Side-chain changes in a nanobody against a Halomonas plasmid-related protein

The starting design was a nanobody (VHH) modelled with all three CDR loops against a plasmid-related protein from Halomonas. Every structure and binding outcome described here came from prediction, and none from experiment.

Target, possibly one domain of the protein: MKDTKLSLEESLLNKYGPLLTMPQLADLLHRSPDGLRIALQSRQPYTEEINKAKLKIGRRVYFRASQIAELLNSDRLCGDRG

Starting nanobody: QVQLVQSGGGLVQAGGSLRLSCAASVRISSLSTIGWYRQAPGKQRELVADIVGKGLIFYADSGKGRFTISRDNAKNTVYLQMNRLKPEDTAVYYCHAYDPLDKSRTAWGQGTQVTVSS

Folding the sequences together gives this model.
Amino acid sequence: MKDTKLSLEESLLNKYGPLLTMPQLADLLHRSPDGLRIALQSRQPYTEEINKAKLKIGRRVYFRASQIAELLNSDRLCGDRG
Amino acid sequence: QVQLVQSGGGLVQAGGSLRLSCAASVRISSLSTIGWYRQAPGKQRELVADIVGKGLIFYADSGKGRFTISRDNAKNTVYLQMNRLKPEDTAVYYCHAYDPLDKSRTAWGQGTQVTVSS
Repeated sequence: MKDTKLSLEESLLNKYGPLLTMPQLADLLHRSPDGLRIALQSRQPYTEEINKAKLKIGRRVYFRASQIAELLNSDRLCGDRG
Repeated sequence: QVQLVQSGGGLVQAGGSLRLSCAASVRISSLSTIGWYRQAPGKQRELVADIVGKGLIFYADSGKGRFTISRDNAKNTVYLQMNRLKPEDTAVYYCHAYDPLDKSRTAWGQGTQVTVSS
């Protein structure tokens, strides 16, 4: 049933909304929020791409769902280039 | 419900290589995390490596530089290539699938013993 199958972006929007919080992104990536926060301080290709999706609104950090969806669909961002 | 069937373990000399395989009974969501954990006797199960989506790969320090995770979407299978094996790599290795959209599709494989002799 191709019409009942959501795109990756649609799935993220339905589950989390257009902006993911740090805990929501951690849940998506099967990480603790603290573990994700530490990993995002590293300079690796995948963490750099995740940080490009980052949006600060006041003191709060969010991640644009559309950009996270693009990252998860990309096979060129292996962690082996860290 | 997803079933994960593992293969490829065994006994190998130190310095040798093994490739572990994990085949899923159904197609796994592109949002799912699939990875490998290991548990040595008397120790906690620990992450070795995982793939999130199509290309977001993480390696634990214990196997970094020696282990390579990959997936073959056509075969619905994930692999762990383990090179330059050491006696401390001896453990039961488990495949794990995590689906953030449908936690009922989260599953563990049956485990495979890897034994590295000196």

Numbering runs sequentially along each chain, without an antibody scheme. In CDR1, L31 rested on target L8 and L12. In CDR2, D50 formed a salt bridge with target R31, and K54 made a backbone hydrogen bond with target L72. Binder V52, L56 and F58 covered a patch including target L29, Y46 and L72. CDR3 lay along target K15, D27, L28 and H30. This design was the initial reference, and a variant replaced the reference only if it was predicted to bind better.

Changing Y to E at position 98 and L to K at position 101 weakened predicted binding. Binder Y98 had hydrogen-bonded to target D27 and leaned on H30, while L101 lay against target K15. The variant could not be placed reliably. Each change would put like charges together, a plausible cause.

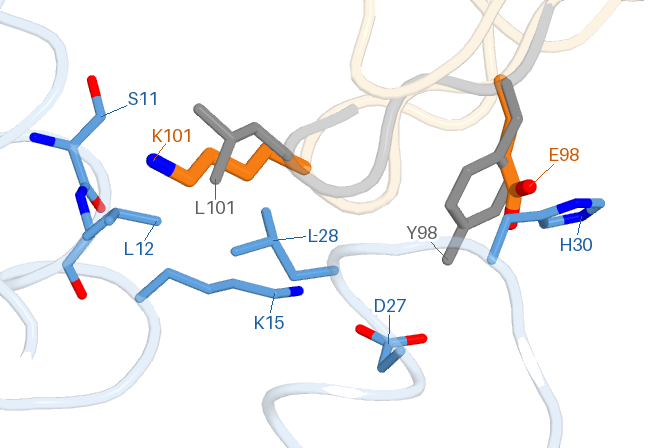
Y to E at 98 and L to K at 101, overlaid on the earlier pose near target K15, D27 and H30, with old side chains gray, new ones orange and target residues blue. Here and below, any dashes link polar atoms that lie close in one sampled model; the discussion ignores those that don't recur across predictions.

G to R at position 55 with F to Y at position 58 was predicted to be neutral. Where glycine had only grazed the target, arginine reached L71 and S74 and formed a salt bridge with E49. The tyrosine kept target R31 and Y46 and added A39. However, binder K54 lost its backbone bond to target L72, perhaps cancelling the gains.

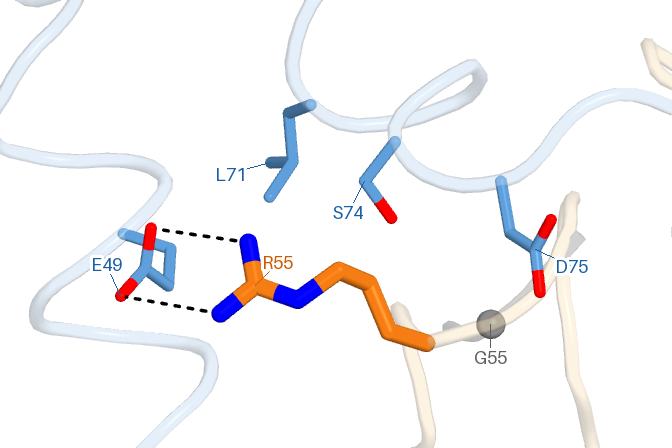
G to R at 55, beside target E49, L71 and S74.

A variant with L to E at position 31 and G to S at position 55 was a poorer predicted binder. No dependable pose emerged. Binder L31 had sat against target L8 and L12, and a carboxylate would probably be costly among those leucines, although the serine's part was not separated.

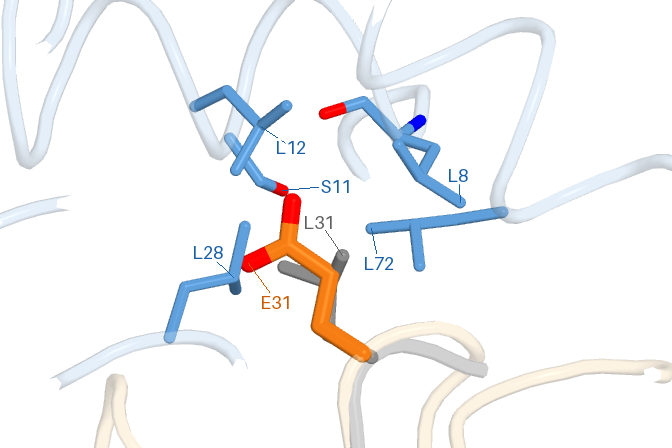
L to E at 31, overlaid on the earlier pose near target L8 and L12.

With P to L at position 100 and L to F at position 101, predicted affinity decreased. Binder P100 had touched target L28 and hydrogen-bonded through its backbone to K15, which L101 also contacted. The variant's placement was uncertain. Removing proline may have loosened the loop, but neither change could be blamed alone.

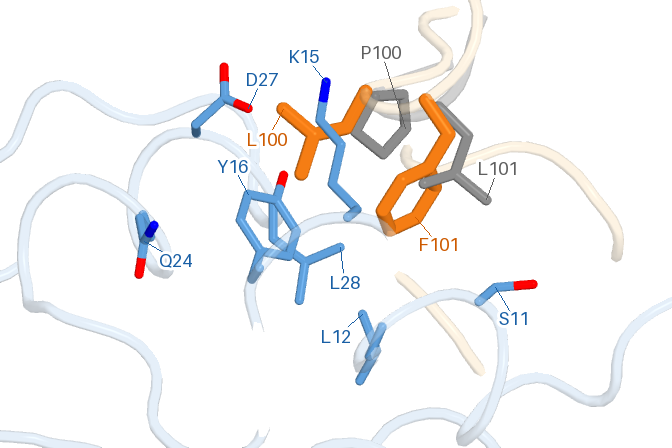
P to L at 100 and L to F at 101, overlaid on the earlier pose near target K15 and L28.

L to F at position 56 together with K to L at position 103 was predicted to be deleterious. Binder L56 had nestled against target Y46 and L72, and K103 had paired with target D27. Leucine cannot make that salt bridge, which may have mattered in this pose, but the variant's model was too uncertain to tell.

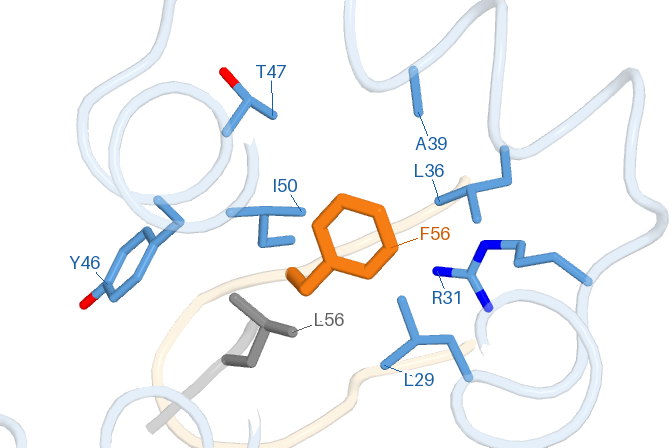
L to F at 56, near target L29, Y46 and I50.

Changing S to V at position 32 strengthened predicted binding. Serine had made no consistent contact, whereas valine met target L28 and L72, probably benefiting from burying a small hydrophobic group against leucines. The nanobody also shifted. Binder T33 reached target L29 and framework Y37 hydrogen-bonded to target H30, while binder L31 left target L8 and L12, and V52 drew back from target L29. This variant became the reference.

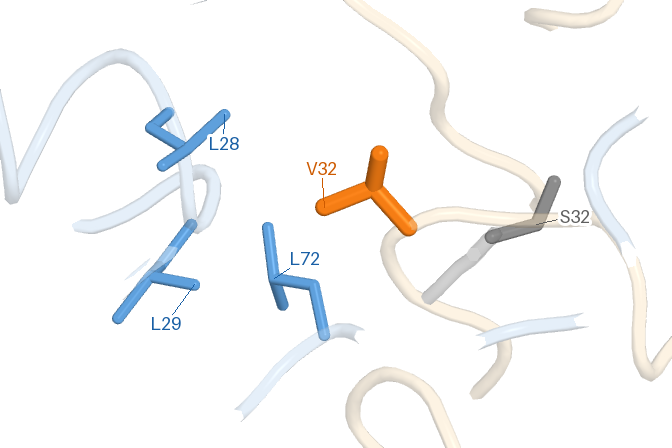
S to V at 32, with the old binder overlaid on the new pose, near target L28, L29 and L72.

L to F at both positions 56 and 101 gave a better predicted binder. At 56, the ring kept target Y46 and L71 and exchanged E49 for L77. At 101, it kept target S11, L12 and K15, gave up R76 and reached L8 and L28, suggesting fuller coverage of that hydrophobic surface. Each change had appeared in a poorer variant, but with a different partner and before the shift. Both were carried forward.

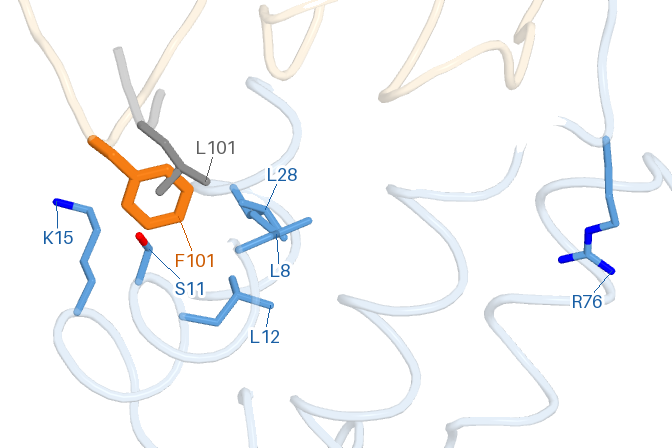
L to F at 101, among target L8, S11, L12, K15 and L28.

The variant with V to M at position 32 and R to E at position 105 was predicted to bind worse. Methionine touched target L8 in place of L28, and neither residue at 105 held a contact. The pose moved, bringing binder V52 onto target L29 and F56 onto target I50, but taking T33 off target L29. The longer side chain may have fitted less well than compact valine.

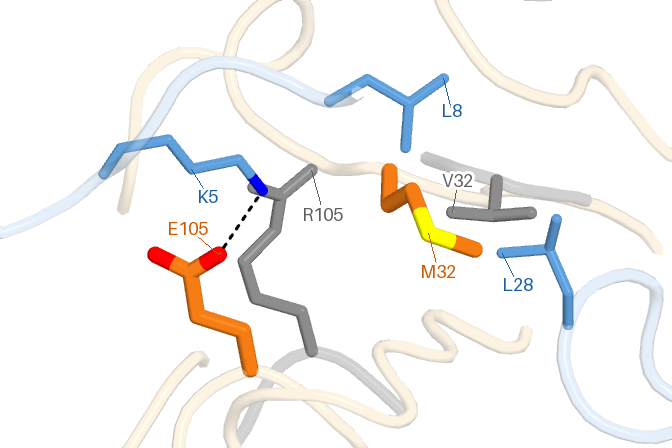
V to M at 32 and R to E at 105, with target L8 and L28.

Predicted affinity decreased with D to N at position 50 and V to W at position 52. Neutral asparagine lost the salt bridge to target R31. Tryptophan pressed against target L28, L29 and L72, where valine had made only glancing contact, and the nanobody moved. Binder V32 and T33 lost their packing, K54 lost its backbone bond, and K103 approached the like charge of target K15. Either the missing charge or the added bulk could have been responsible.

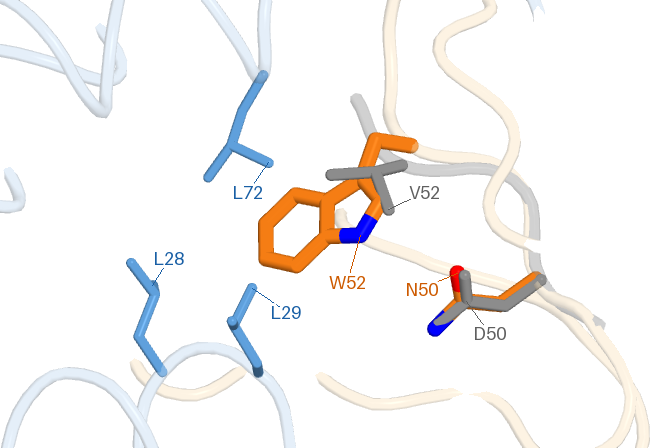
V to W at 52 and D to N at 50, with the old binder overlaid on the new pose, near target L28, L29 and L72.

V to M at position 32 with V to Y at position 52 also weakened predicted binding. Tyrosine lay against target L29, Y46 and L72 and hydrogen-bonded to R31, but methionine only brushed target L28. In the altered pose, binder T33 again left target L29, and the backbone bond of K54 moved from target L72 to N73. Larger residues seemed to gain local contacts at their neighbours' expense.

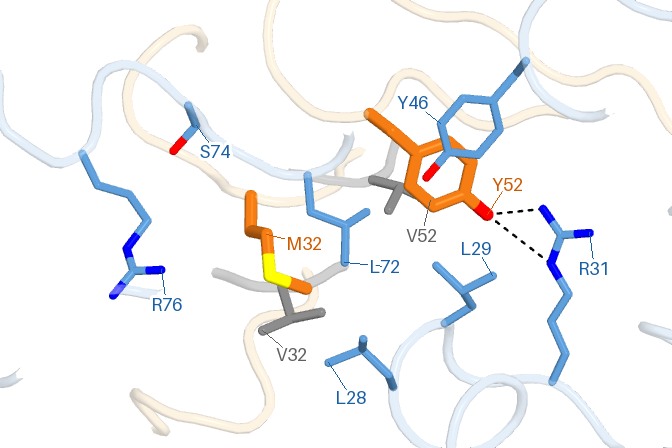
V to Y at 52 and V to M at 32, near target L28, L29, R31, Y46 and L72.

V to A at position 52 with F to L at position 56 was predicted to be beneficial. Alanine, like valine, only skimmed target L29, Y46 and L72. The restored leucine kept target Y46 and L71 but let go of L77, and the backbone of binder Y59 gained a hydrogen bond to target Q44. Less bulk may have let CDR2 settle more comfortably. This became the reference.

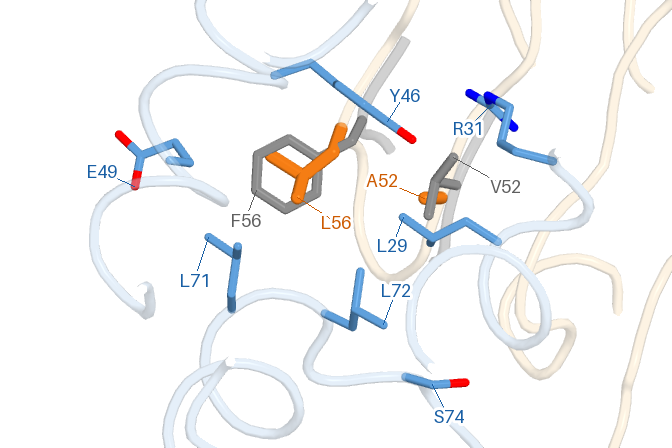
F to L at 56 and V to A at 52, near target L29, Y46, L71 and L72.

Y to D at position 98 with K to G at position 103 made predicted binding much weaker, and left no trustworthy pose. Binder K103 no longer had a stable contact in the reference, whereas Y98 bonded to the backbone of target D27 and rested on H30. An acid beside target D27 was the likelier problem, though glycine could also have loosened the loop.

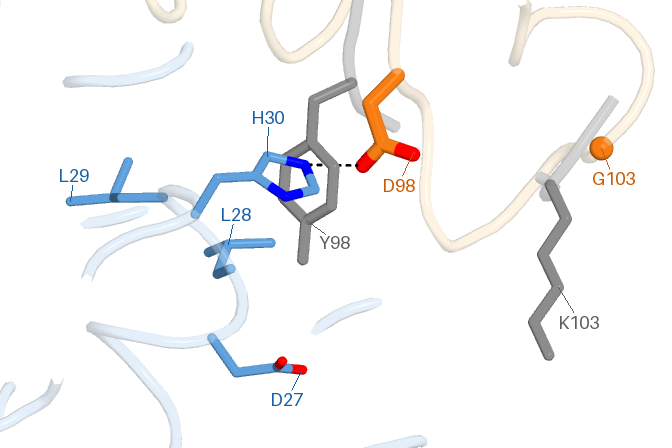
Y to D at 98 and K to G at 103, near target D27 and H30.

With G to S at position 55 and S to D at position 104, predicted affinity increased. Neither position held a steady target contact before or after. Binder L56 gained contact with target I50, but the contacts did not clearly explain the improvement. Both changes entered the reference.

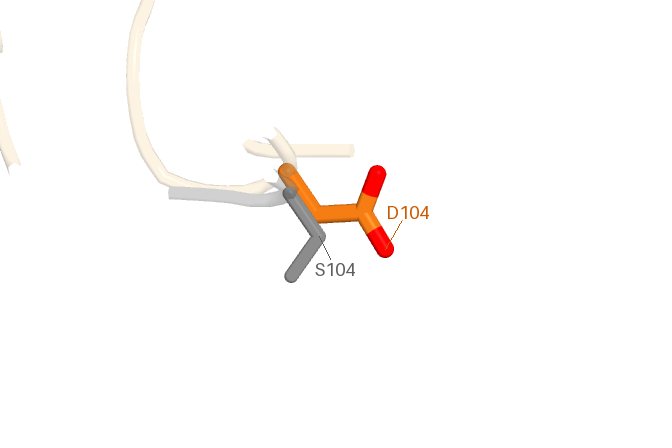
S to D at 104, with no target residue close enough to draw.

Y to L at position 59 with Y to A at position 98 produced a far poorer predicted binder. Position 59 lost its backbone hydrogen bond to target Q44. Alanine at 98 still touched target H30 but could not bond to the backbone of D27. New contacts elsewhere, including binder L47 and F58 with target R31, apparently did not compensate for the lost hydrogen bonds.

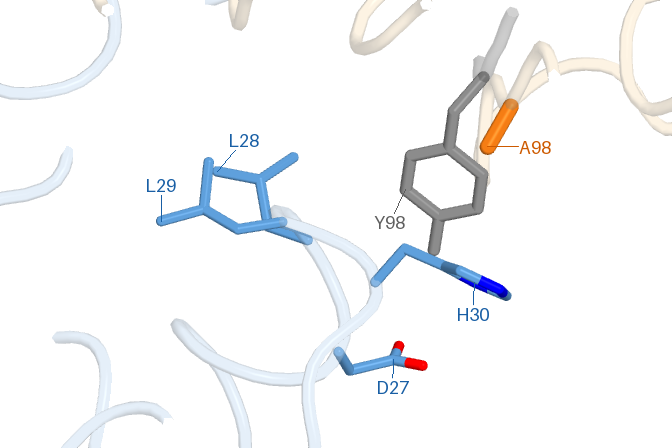
Y to A at 98, near target D27 and H30.

F to Y at position 101 was predicted to be deleterious. Phenylalanine had contacted target L8, S11, L12, K15, Y16, L28 and R76, whereas tyrosine kept only S11, K15 and R76. The added hydroxyl was the sole difference, suggesting that this leucine-lined site did not readily accommodate a polar tip on the ring.

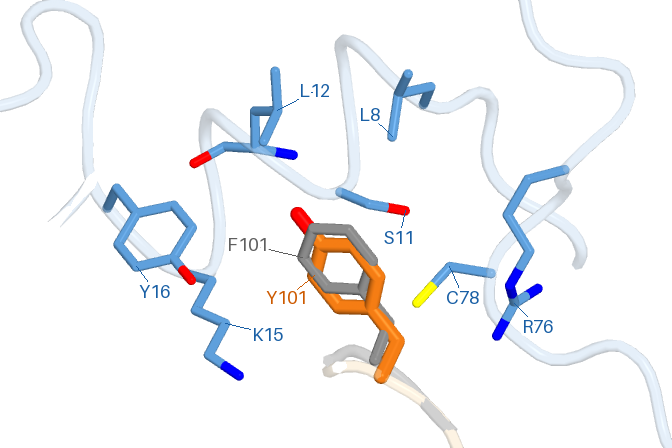
F to Y at 101, near target L8, S11, L12, K15, Y16 and R76.

S to D at position 30 with Y to N at position 98 left predicted binding about the same. Asparagine kept target H30 and bonded to the backbone of L28 instead of D27, so an uncharged hydrogen-bond donor could apparently stand in for tyrosine. Binder S29 and position 30 lost target D75, perhaps through charge repulsion, and binder D99 lost its salt bridge to target R76. Meanwhile, binder S55 gained contacts with target S74 and D75.

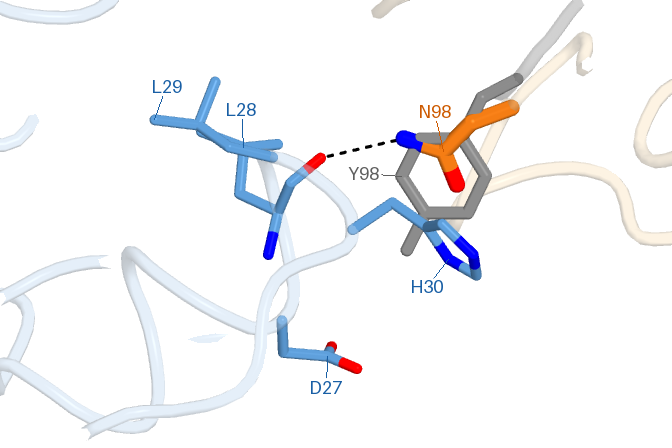
Y to N at 98, near target D27, L28 and H30.

I to R at position 57 with R to Q at position 105 was predicted to be neutral. Either residue at 57 merely grazed target Q44 and Y46. Glutamine removed a positive charge near target R76, and binder K64 gained a hydrogen bond to target S42, but binder S30 lost target D75. The reference stood.

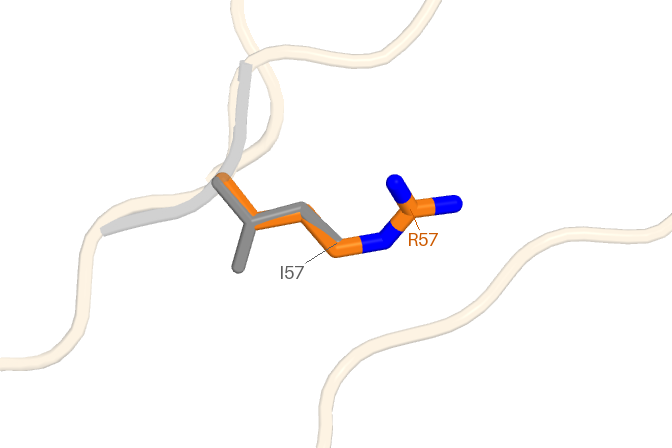
I to R at 57, with no target residue close enough to draw.

The best design overall carried S to V at position 32, V to A at 52, G to S at 55, L to F at 101 and S to D at 104. It was predicted to bind far better than the start, with a confidently modelled interface.

Its sequence was: QVQLVQSGGGLVQAGGSLRLSCAASVRISSLVTIGWYRQAPGKQRELVADIAGKSLIFYADSGKGRFTISRDNAKNTVYLQMNRLKPEDTAVYYCHAYDPFDKDRTAWGQGTQVTVSS

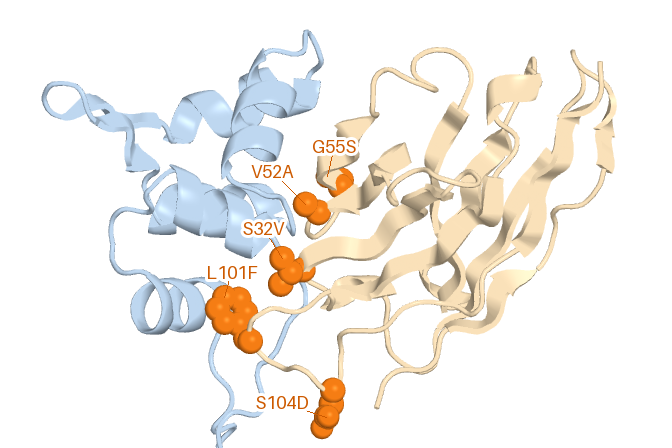
The final complex, with the target pale blue, the binder pale orange and side chains that differ from the start as orange spheres.

The predictions favored hydrophobic side chains of the right size: valine at binder position 32 against target L28, and phenylalanine at 101 against target L8, L12, Y16 and L28. Both were supported by single changes. Paired changes suggested a small residue at 52 and an uncharged hydrogen-bond donor at 98, facing the backbone of target D27 or L28. Leucine served at 56, against target Y46, I50 and L71. Around these, the best model kept salt bridges from binder D50 to target R31 and from D99 to target R76, and backbone hydrogen bonds from binder S29, K54 and Y59 to target D75, L72 and Q44, respectively. The predictions disfavored tyrosine at 101 and, less certainly because other changes came with them, methionine at 32, large aromatics at 52, and an acid or alanine at 98.